# Minibinder Design Against a Pirellulales Chorismate Mutase

The most distinctive residue of this site is a tryptophan on a target helix, a broad aromatic surface with a phenylalanine one turn further along. Nearby, a loop carries an arginine, a tyrosine and an aspartate, so the site asks a binder for both greasy and charged side chains. The target is chorismate mutase from Pirellulales, an enzyme that converts chorismate to prephenate on the route to phenylalanine and tyrosine. The binder is a 93-residue minibinder.

Target sequence: MDAKETLDREFLEIRSRILDVASAMDRIQRADGDVADDPRMQKLNEAIRIAMSSDGHRAEKVQLLFSREYDEHWKEQFSLPSAT

Starting binder sequence: SEEEANRRLFEYPGSSLATLVKELKEGQDLMEVLEAVLLVKQLLKIAKRVDVELGKMVIAMAESLAKVVEDEEAKEKALDYAEAARRFVEENQ

Backbone model:
């Protein structure tokens, strides 16, 4: 499947999610107080910057931004097999 | 490859969920409960783009979360995701 066909499939969903983000940001701004310097707002803004970039691995970079410290043994806690 | 890239996307939220489940056994912070439920949802979405093996992992992870969560609404959501993952596995075996 080429890039145009992939965009055809993804366009409406991406548009909808962007609207949801924008709408949530407006709700935060309308609320009493100012959270512009809150670390969580800073992380959200950085995630948006990564998502709009032309660099590859955008999803991975966003996940790393919000992830807790990686524990290479995490699957053992769920009794899951590790990859060989 | 695209499949390999999607498998890597599973690892970070999987590890984060494991840490959250461990922390929730010691005390129920509402924001951590909400984060854990959203991670299960995200893990299921990733699994559906890869294979049934990840789907089986999501079943186990969602059920583990449900066992530790005290909030009934969040427990219900975790169990709903386990059921959705179970359906995905059954439909793709």
């Amino acid at each position: 499947m080429d890039a145009k066909e992939t965009l055809d499939r993804e366009f409406l969903e991406i548009r909808s999610r962007i609207l949801d983000v924008a709408s949530a940001m407006d709700r935060i701004q309308r609320a009493d107080g100012d959270v512009a310097d809150d670390p969580r707002m800073q992380k959200l803004n950085e995630a948006i910057r990564i998502a709009m970039s032309s660099d590859g691995h955008r999803a991975e970079k966003v996940q790393l931004l919000f992830s807790r410290e990686y524990d290479e043994h995490w699957k053992e806690q769920f009794s899951l097999p590790s990859a060989t | 490859s695209e499949e390999e890239a999607n498998r890597r996307l599973f690892e970070y939220p999987g590890s984060s969920l494991a840490t959250l489940v461990k922390e929730l056994k010691e005390g129920q912070d509402l924001m951590e409960v909400l984060e854990a439920v959203l991670l299960v949802k995200q893990l299921l979405k990733i699994a559906k783009r890869v294979d049934v093996e990840l789907g089986k992992m999501v079943i186990a992870m969602a059920e583990s979360l449900a066992k530790v969560v005290e909030d009934e609404e969040a427990k219900e959501k975790a169990l709903d995701y386990a059921e959705a993952a179970r359906r995905f596995v059954e439909e793709n075996q």

The structures were computed, and each change in binding reflects how a structure prediction model scored that variant's interface; nothing here was measured.

In the target, the tryptophan is Trp74, the phenylalanine Phe78, and the loop residues Arg68, Tyr70 and Asp71. In the starting model, helix 1 of the binder supplied most of the contacts. Its Phe10, Glu11, Ser15 and Ala18 met Trp74, while Leu17 and Val21 lay against Phe78. Glu23 on helix 1, with Glu32 and Glu35 on helix 2, formed salt bridges with Arg68. Met57 and Met61 on helix 3 covered Leu80. Each trial below is compared with the baseline, meaning the best design up to that point.

## Trial 1: Glu35→Pro

This mutation replaced a helix 2 residue of the binder with proline. It scored far below the baseline, which stayed as it was. Glu35 had paired its negative charge with the target's Arg68. With Pro35, the model no longer placed the binder reliably, so there were no new contacts to read. A likely reason is that proline disrupts helices, and it also carries no charge to offer Arg68.

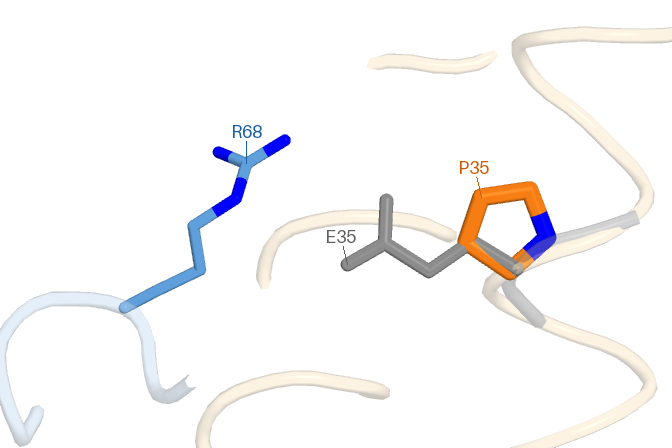
Close-up of Glu35→Pro, with the old side chain in gray, the new one in orange and the target's Arg68 in blue. Dashes in these pictures mark polar contacts in a single prediction; the text counts only contacts that most of the models share.

## Trial 2: Glu35→Tyr and Met61→Leu

These two mutations sat on helices 2 and 3 of the binder. Together they were predicted to weaken binding, and the baseline was kept. Tyr35 gave up the salt bridge with Arg68 and instead hydrogen-bonded to the backbone of the target's Phe66. Leu61 still touched Trp74 and Phe78 but lost Leu80, which Met57 also let go. On helix 1, Leu17 came away from Phe78, and Ala18 lost its backbone hydrogen bond to Gln77. The missing charge opposite Arg68 may have contributed, but the pair does not show which mutation mattered more.

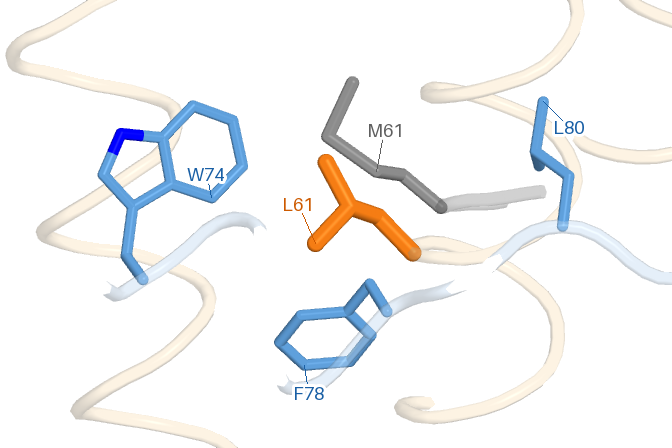
Close-up of Met61→Leu with the target's Trp74, Phe78 and Leu80.

## Trial 3: Ser16→Gln

Residue 16 lies on helix 1 of the binder, facing the loop around Arg68. The predicted effect of glutamine here was negative, and the baseline did not change. Ser16 had touched Arg68 and hydrogen-bonded to its backbone. Gln16 kept both contacts and added one with Ser67, while Leu9, elsewhere on helix 1, lost its contact with Gln63. The contacts at position 16 do not explain the drop; the longer side chain may simply have been harder to accommodate.

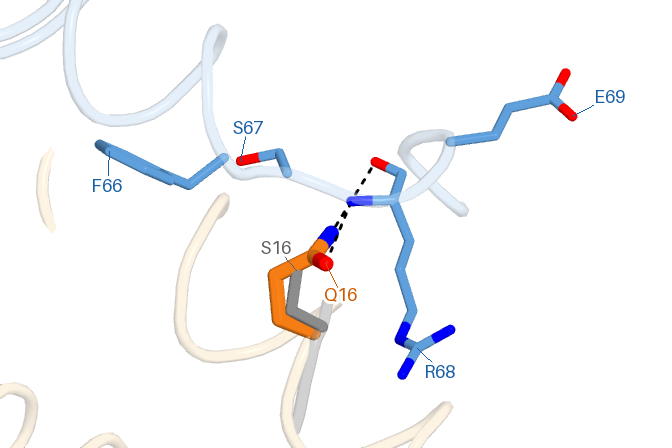
Close-up of Ser16→Gln with the target's Phe66, Ser67, Arg68 and Glu69.

## Trial 4: Ser16→Asn

The same helix 1 position was changed to asparagine, which has the same amide group as glutamine on a shorter side chain. This variant scored above the baseline and became the new one. Asn16 kept the contact with Arg68 and the hydrogen bond to its backbone, and added a hydrogen bond to Ser67. The binder's Glu32 lost its salt bridge with Arg68, so the gain came despite a cost. A compact polar side chain probably suits this polar stretch of loop.

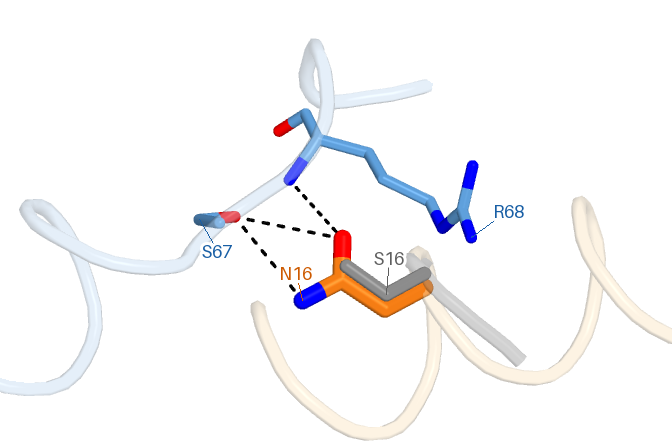
Close-up of Ser16→Asn with the target's Ser67 and Arg68.

## Trial 5: Glu35→Gln

Here the helix 2 glutamate was replaced by its neutral counterpart, nearly identical in size. The mutation was expected to hurt binding, and the Asn16 baseline was retained. Glu35 had held a salt bridge with Arg68, whereas Gln35 made only marginal contact with it. Glu32 regained its own salt bridge to the same arginine, but the score still fell. Since size hardly changed, the loss of negative charge is the likeliest reason.

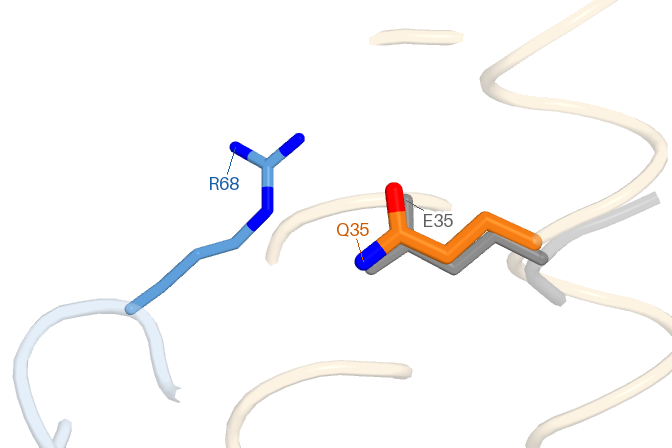
Close-up of Glu35→Gln with the target's Arg68.

## Trial 6: Asn16→Phe and Lys22→Trp

Both mutations put a large aromatic side chain on helix 1. The modelled interaction became much weaker, and the baseline stood. Asn16 had hydrogen-bonded to Ser67 and to the backbone of Arg68; Phe16 kept only its contact with Arg68. Lys22 had paired with Asp71 and lain against Gln77, while Trp22 scarcely reached Gln77. Glu11 gained contact with Trp74 and Glu32 a salt bridge with Arg68, but Glu35 lost its own and Tyr12 left Ser67. Two polar side chains gave way to aromatic ones, which probably suited this polar surface poorly, though their shares cannot be separated.

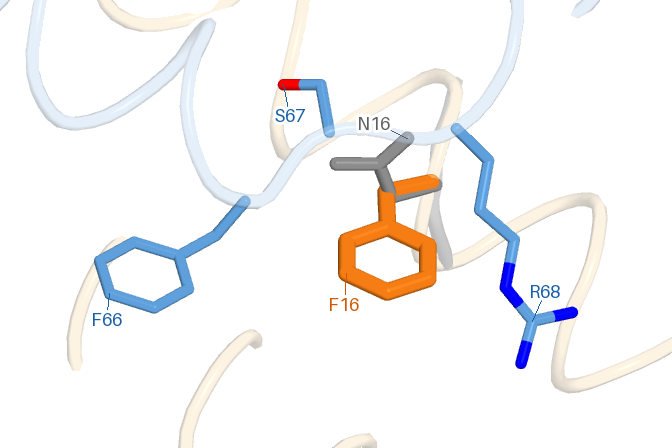
Close-up of Asn16→Phe with the target's Phe66, Ser67 and Arg68.

## Trial 7: Gly14→Tyr and Ser15→Met

These neighbouring helix 1 mutations enlarged two small residues near Trp74. The pair scored far below the baseline, which was not replaced. Gly14 had only grazed Trp74 and Phe78, while Ser15 had touched Tyr70 and Trp74 and hydrogen-bonded to the backbone of Asp71. The model gave no dependable placement for the variant. Added bulk where the helix runs close to the target is a plausible cause, but this trial alone cannot assign it to either position.

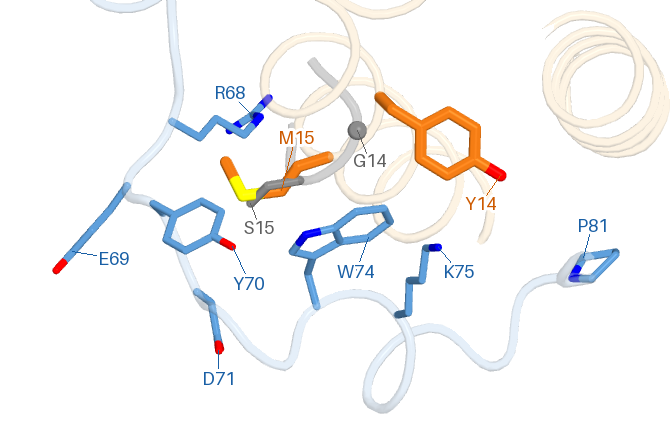
Close-up of Ser15→Met and Gly14→Tyr with target residues including Tyr70, Asp71, Trp74 and Lys75.

## Trial 8: Lys22→Leu and Arg49→Gln

One mutation removed a positive charge from helix 1, the other from helix 2. Together they were predicted to weaken binding, and the baseline remained. Leu22 still lay against Gln77 but could not keep the salt bridge Lys22 had made with Asp71. Arg49 had paired with the target's Glu10, and Gln49 made no lasting contact. Losing two charge pairs fits the result, without showing which counted more.

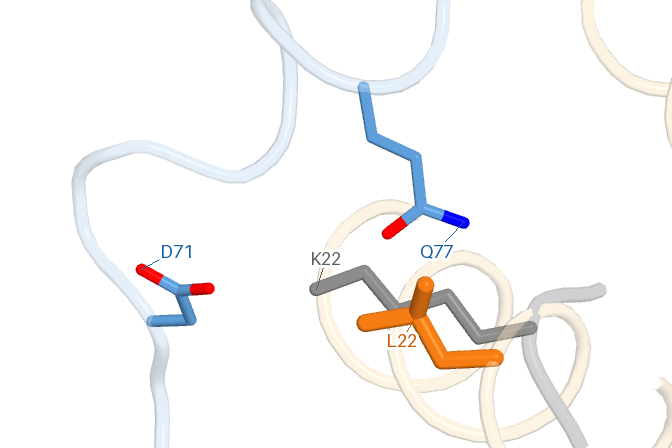
Close-up of Lys22→Leu with the target's Asp71 and Gln77.

## Trial 9: Phe10→Gln and Gln42→Asn

Phe10 sat on helix 1 against Trp74; Gln42, on helix 2, only brushed Gln63. The double mutant scored below the baseline and was not carried forward. Neither new side chain held a steady contact with the target. Glu11 also lost its hydrogen bond to Trp74 and its contact with Tyr70, and Leu9 moved off Glu60, while Ala60 on helix 3 gained Leu80. Replacing an aromatic side chain with a polar one beside Trp74 may have cost favourable contact, though the mutations were not separated.

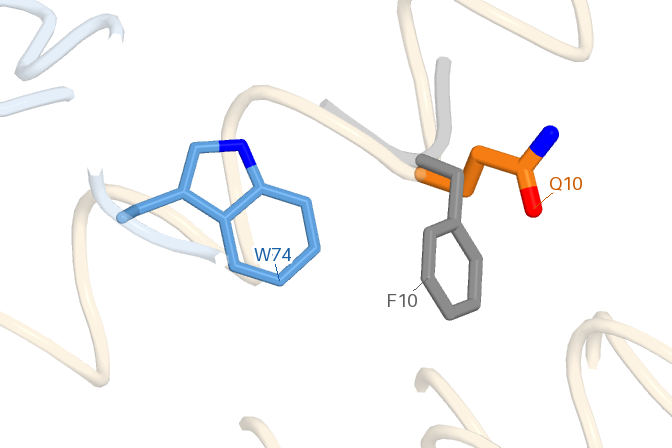
Close-up of Phe10→Gln with the target's Trp74.

## Trial 10: Ala18→Thr and Ile46→His

Ala18 lay on helix 1 between Trp74 and Phe78, and Ile46 on helix 2 at the edge of Gln63. The predicted effect of the pair was negative, so the baseline stayed in place. Thr18 kept Trp74 but lost Phe78, along with the backbone hydrogen bond to Gln77. His46 gained a hydrogen bond to Gln63. Meanwhile, Leu17 and Val21 came away from Phe78, and Glu11 lost its hydrogen bond to Trp74. Threonine's extra bulk may have disturbed a close fit, but histidine's part is unknown.

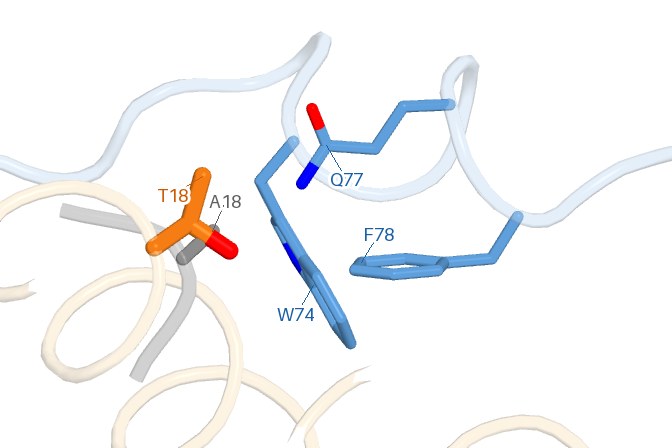
Close-up of Ala18→Thr with the target's Trp74, Gln77 and Phe78.

## Trial 11: Glu11→Ile and Ala18→Lys

Both positions were on helix 1, close to Trp74. This pair was predicted to weaken binding severely, and the baseline was kept. Glu11 had hydrogen-bonded to Tyr70 and Trp74 and formed a salt bridge with Lys75; Ile11 retained only contact with Tyr70. Lys18 reached Asp71, Trp74, Gln77 and Phe78 and paired with Asp71, but the backbone hydrogen bond to Gln77 was gone. Lys22 lost its contacts with Asp71 and Gln77, and Val21 left Phe78, though Met57 gained Trp74. Isoleucine cannot replace glutamate's charge opposite Lys75, which may account for part of the fall.

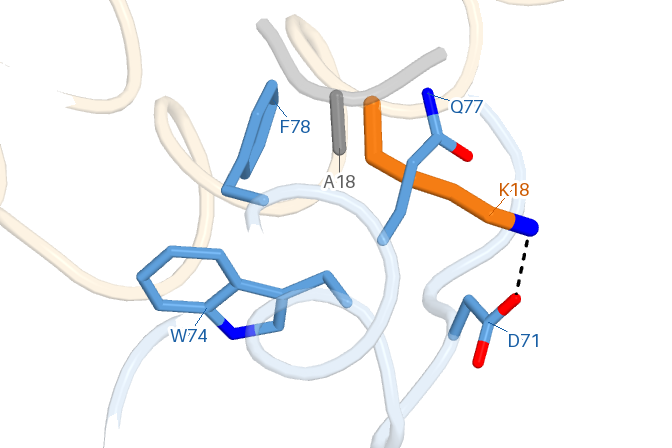
Close-up of Ala18→Lys with the target's Asp71, Trp74, Gln77 and Phe78.

## Trial 12: Ser15→Arg and Lys22→Leu

These helix 1 mutations added a positive charge at one position and removed one at another. The variant scored far below the baseline, which was left unchanged. Arg15 stayed against Tyr70 and Trp74 and hydrogen-bonded to Tyr70, but lost Ser15's bond to the backbone of Asp71. Leu22 gave up the salt bridge with Asp71. Phe10 left Trp74 and Glu11 left Tyr70, while Tyr12 gained a hydrogen bond to Glu60 and contact with Gln63. Arginine's size may have been poorly tolerated in place of serine, although Leu22 confounds the reading.

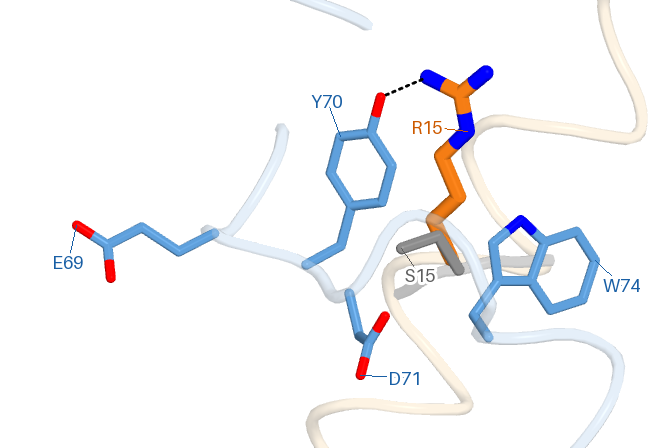
Close-up of Ser15→Arg with the target's Glu69, Tyr70, Asp71 and Trp74.

## Trial 13: Gly14→Tyr

The helix 1 glycine was changed to tyrosine on its own this time. The modelled interaction again became far weaker, and the baseline held. Gly14 had made only slight contact with Trp74 and Phe78, and the model could not settle on a placement with Tyr14. This isolates the mutation: tyrosine at 14 was enough for a large predicted loss without any change at Ser15. The probable reason is that the bulky ring had no room there.

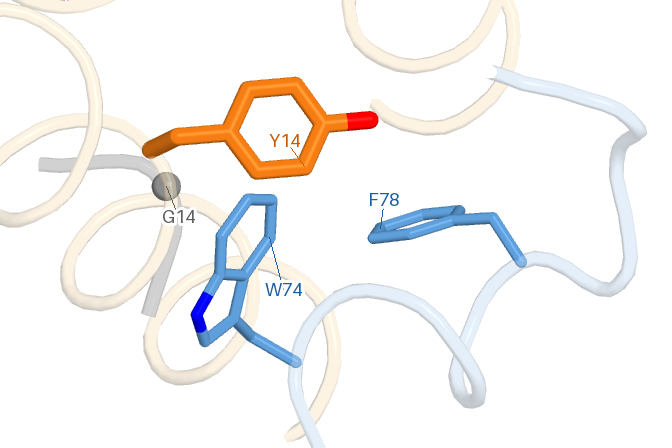
Close-up of Gly14→Tyr with the target's Trp74 and Phe78.

## Trial 14: Gly14→Ala and Gln42→Leu

Glycine 14 now received the smallest possible side chain with a carbon, alongside a greasier residue at 42 on helix 2. Binding was expected to suffer, and the baseline survived. Ala14 gained contact with Trp74, and Leu42 still only skirted Gln63. However, Glu11 lost its hydrogen bond to Trp74 and salt bridge with Lys75, and Ala18 lost its backbone hydrogen bond to Gln77. New contacts from Ala18 to Gln77 and Ala60 to Leu80 did not compensate. Even a methyl group may crowd position 14, but Leu42 could also have contributed.

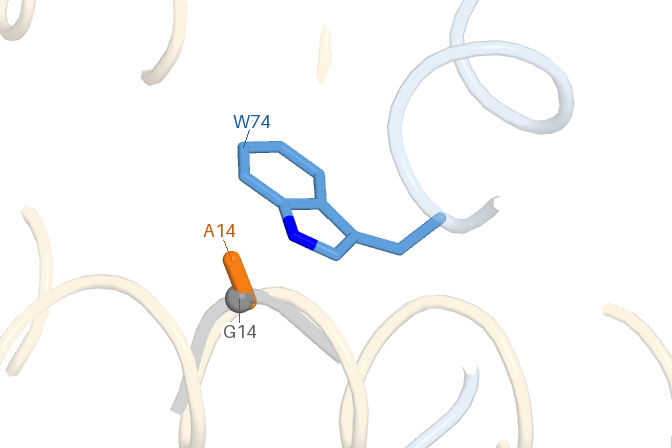
Close-up of Gly14→Ala with the target's Trp74.

## Trial 15: Gly14→Asp and Leu17→Trp

Both mutations enlarged helix 1 residues near Phe78. Together they scored far below the baseline, which was not displaced. Leu17 had lain against Phe78 and Gly14 had just touched Trp74 and Phe78; with Asp14 and Trp17, the model found no trustworthy placement. Crowding is a reasonable inference, but either mutation could have been responsible.

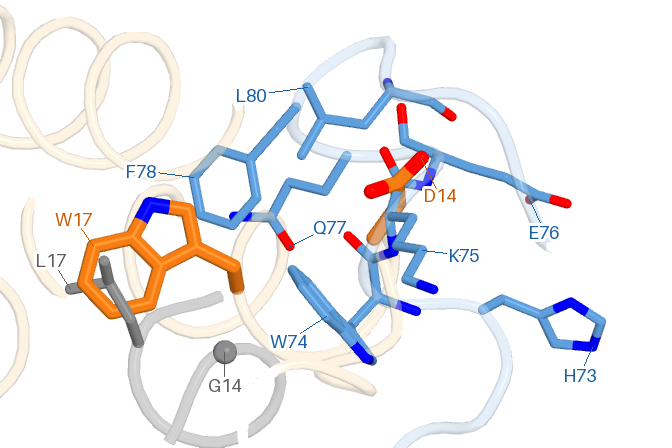
Gly14→Asp and Leu17→Trp, with the variant laid onto the earlier design's pose and target residues including Trp74, Gln77 and Phe78.

## Trial 16: Pro13→Ile and Leu34→Glu

Position 13 faced Gln63 from helix 1, while position 34 on helix 2 had no steady contact with the target. The pair was predicted to strengthen binding and became the new baseline. Ile13 kept the contact with Gln63, and Glu34, like Leu34, made none. Glu11 gained Trp74, and Tyr12 gained contact and a hydrogen bond with Glu60. Against that, Phe10 left Trp74, and Leu9 lost Glu60 and its backbone hydrogen bond to Gln63. These mixed changes do not clearly explain the gain; isoleucine may suit a helix better than proline, but the pair was not split.

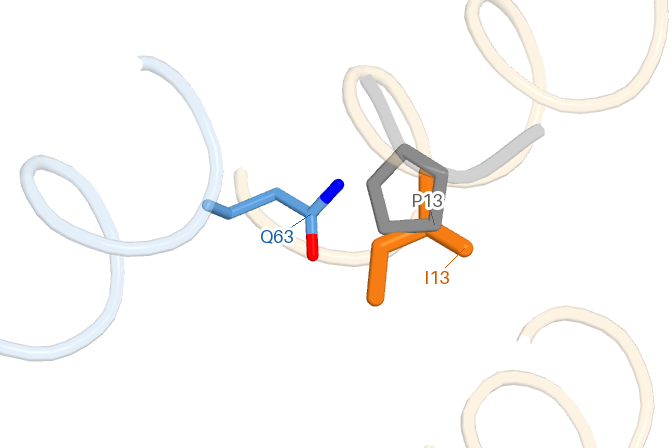
Close-up of Pro13→Ile with the target's Gln63.

## Trial 17: Tyr12→Leu and Leu30→Arg

Tyr12 sat on helix 1 against Glu60, Leu64 and Tyr70, while Leu30 on helix 2 made no steady contact with the target. The double mutant scored above the baseline and replaced it. Leu12 gave up the hydrogen bond to Glu60 but kept contact with Glu60, Leu64 and Tyr70 and added Gln63. Arg30 also made no steady contact. A nonpolar side chain plausibly suits the patch around Leu64, though Arg30's contribution remains open.

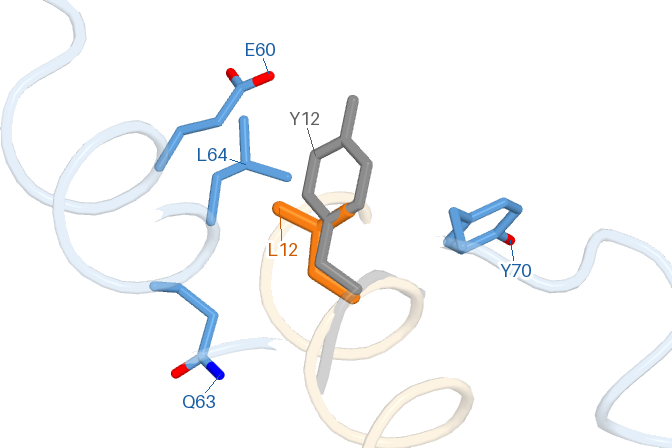
Close-up of Tyr12→Leu with the target's Glu60, Gln63, Leu64 and Tyr70.

## The final design

The design from trial 17 was the overall best, and it scored far above the start. It carried Tyr12→Leu, Pro13→Ile, Ser16→Asn, Leu30→Arg and Leu34→Glu, and its modelled interface was confident.

Final binder sequence: SEEEANRRLFELIGSNLATLVKELKEGQDRMEVEEAVLLVKQLLKIAKRVDVELGKMVIAMAESLAKVVEDEEAKEKALDYAEAARRFVEENQ

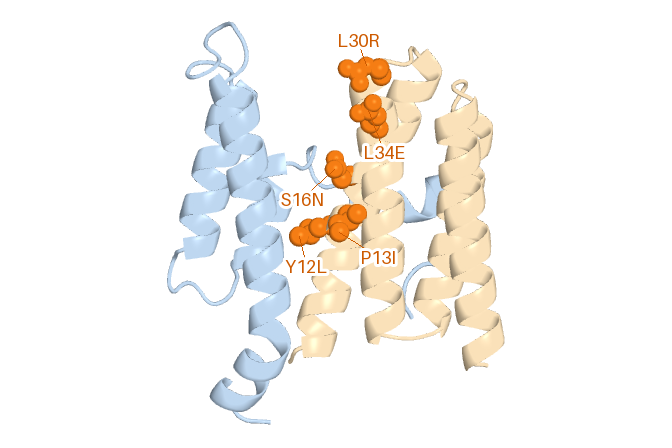
The whole final complex, with the target in pale blue, the binder in pale orange, and the side chains that differ from the start as orange spheres.

## What this target wants from a binder

The predictions favor a closely fitted helix 1 with negative charge beside it. Opposite Arg68, position 35 calls for glutamate: the neutral glutamine scored lower on its own, as did proline. Glu23 and Glu32 also paired with Arg68 in the final model. Glu11 met Lys75, Tyr70 and Trp74, and its one replacement, isoleucine, came with a large loss, although Lys18 was present too.

Position 14 is best left as glycine. Tyrosine alone was severely unfavorable, and alanine and aspartate also scored lower in pairs. Small residues are the safer choice at 15 and 18, where every larger one tried fell short, always alongside another mutation. At 16, asparagine was favored over serine, and serine over glutamine, so both polarity and length appear to matter.

Toward Gln63, Leu64 and Tyr70, leucine at 12 and isoleucine at 13 are favored, each with the doubt that a second mutation came along. Leu17, Met57 and Met61 cover Phe78, Trp74 and Leu80 between them; tryptophan at 17 and leucine at 61 did not help in their pairs. Lysine at 22 outscored leucine and tryptophan, again only in combinations, and its salt bridge with Asp71 was absent from the final model. The main things to avoid are bulk at position 14, proline at 35, and the loss of the negative charge facing Arg68.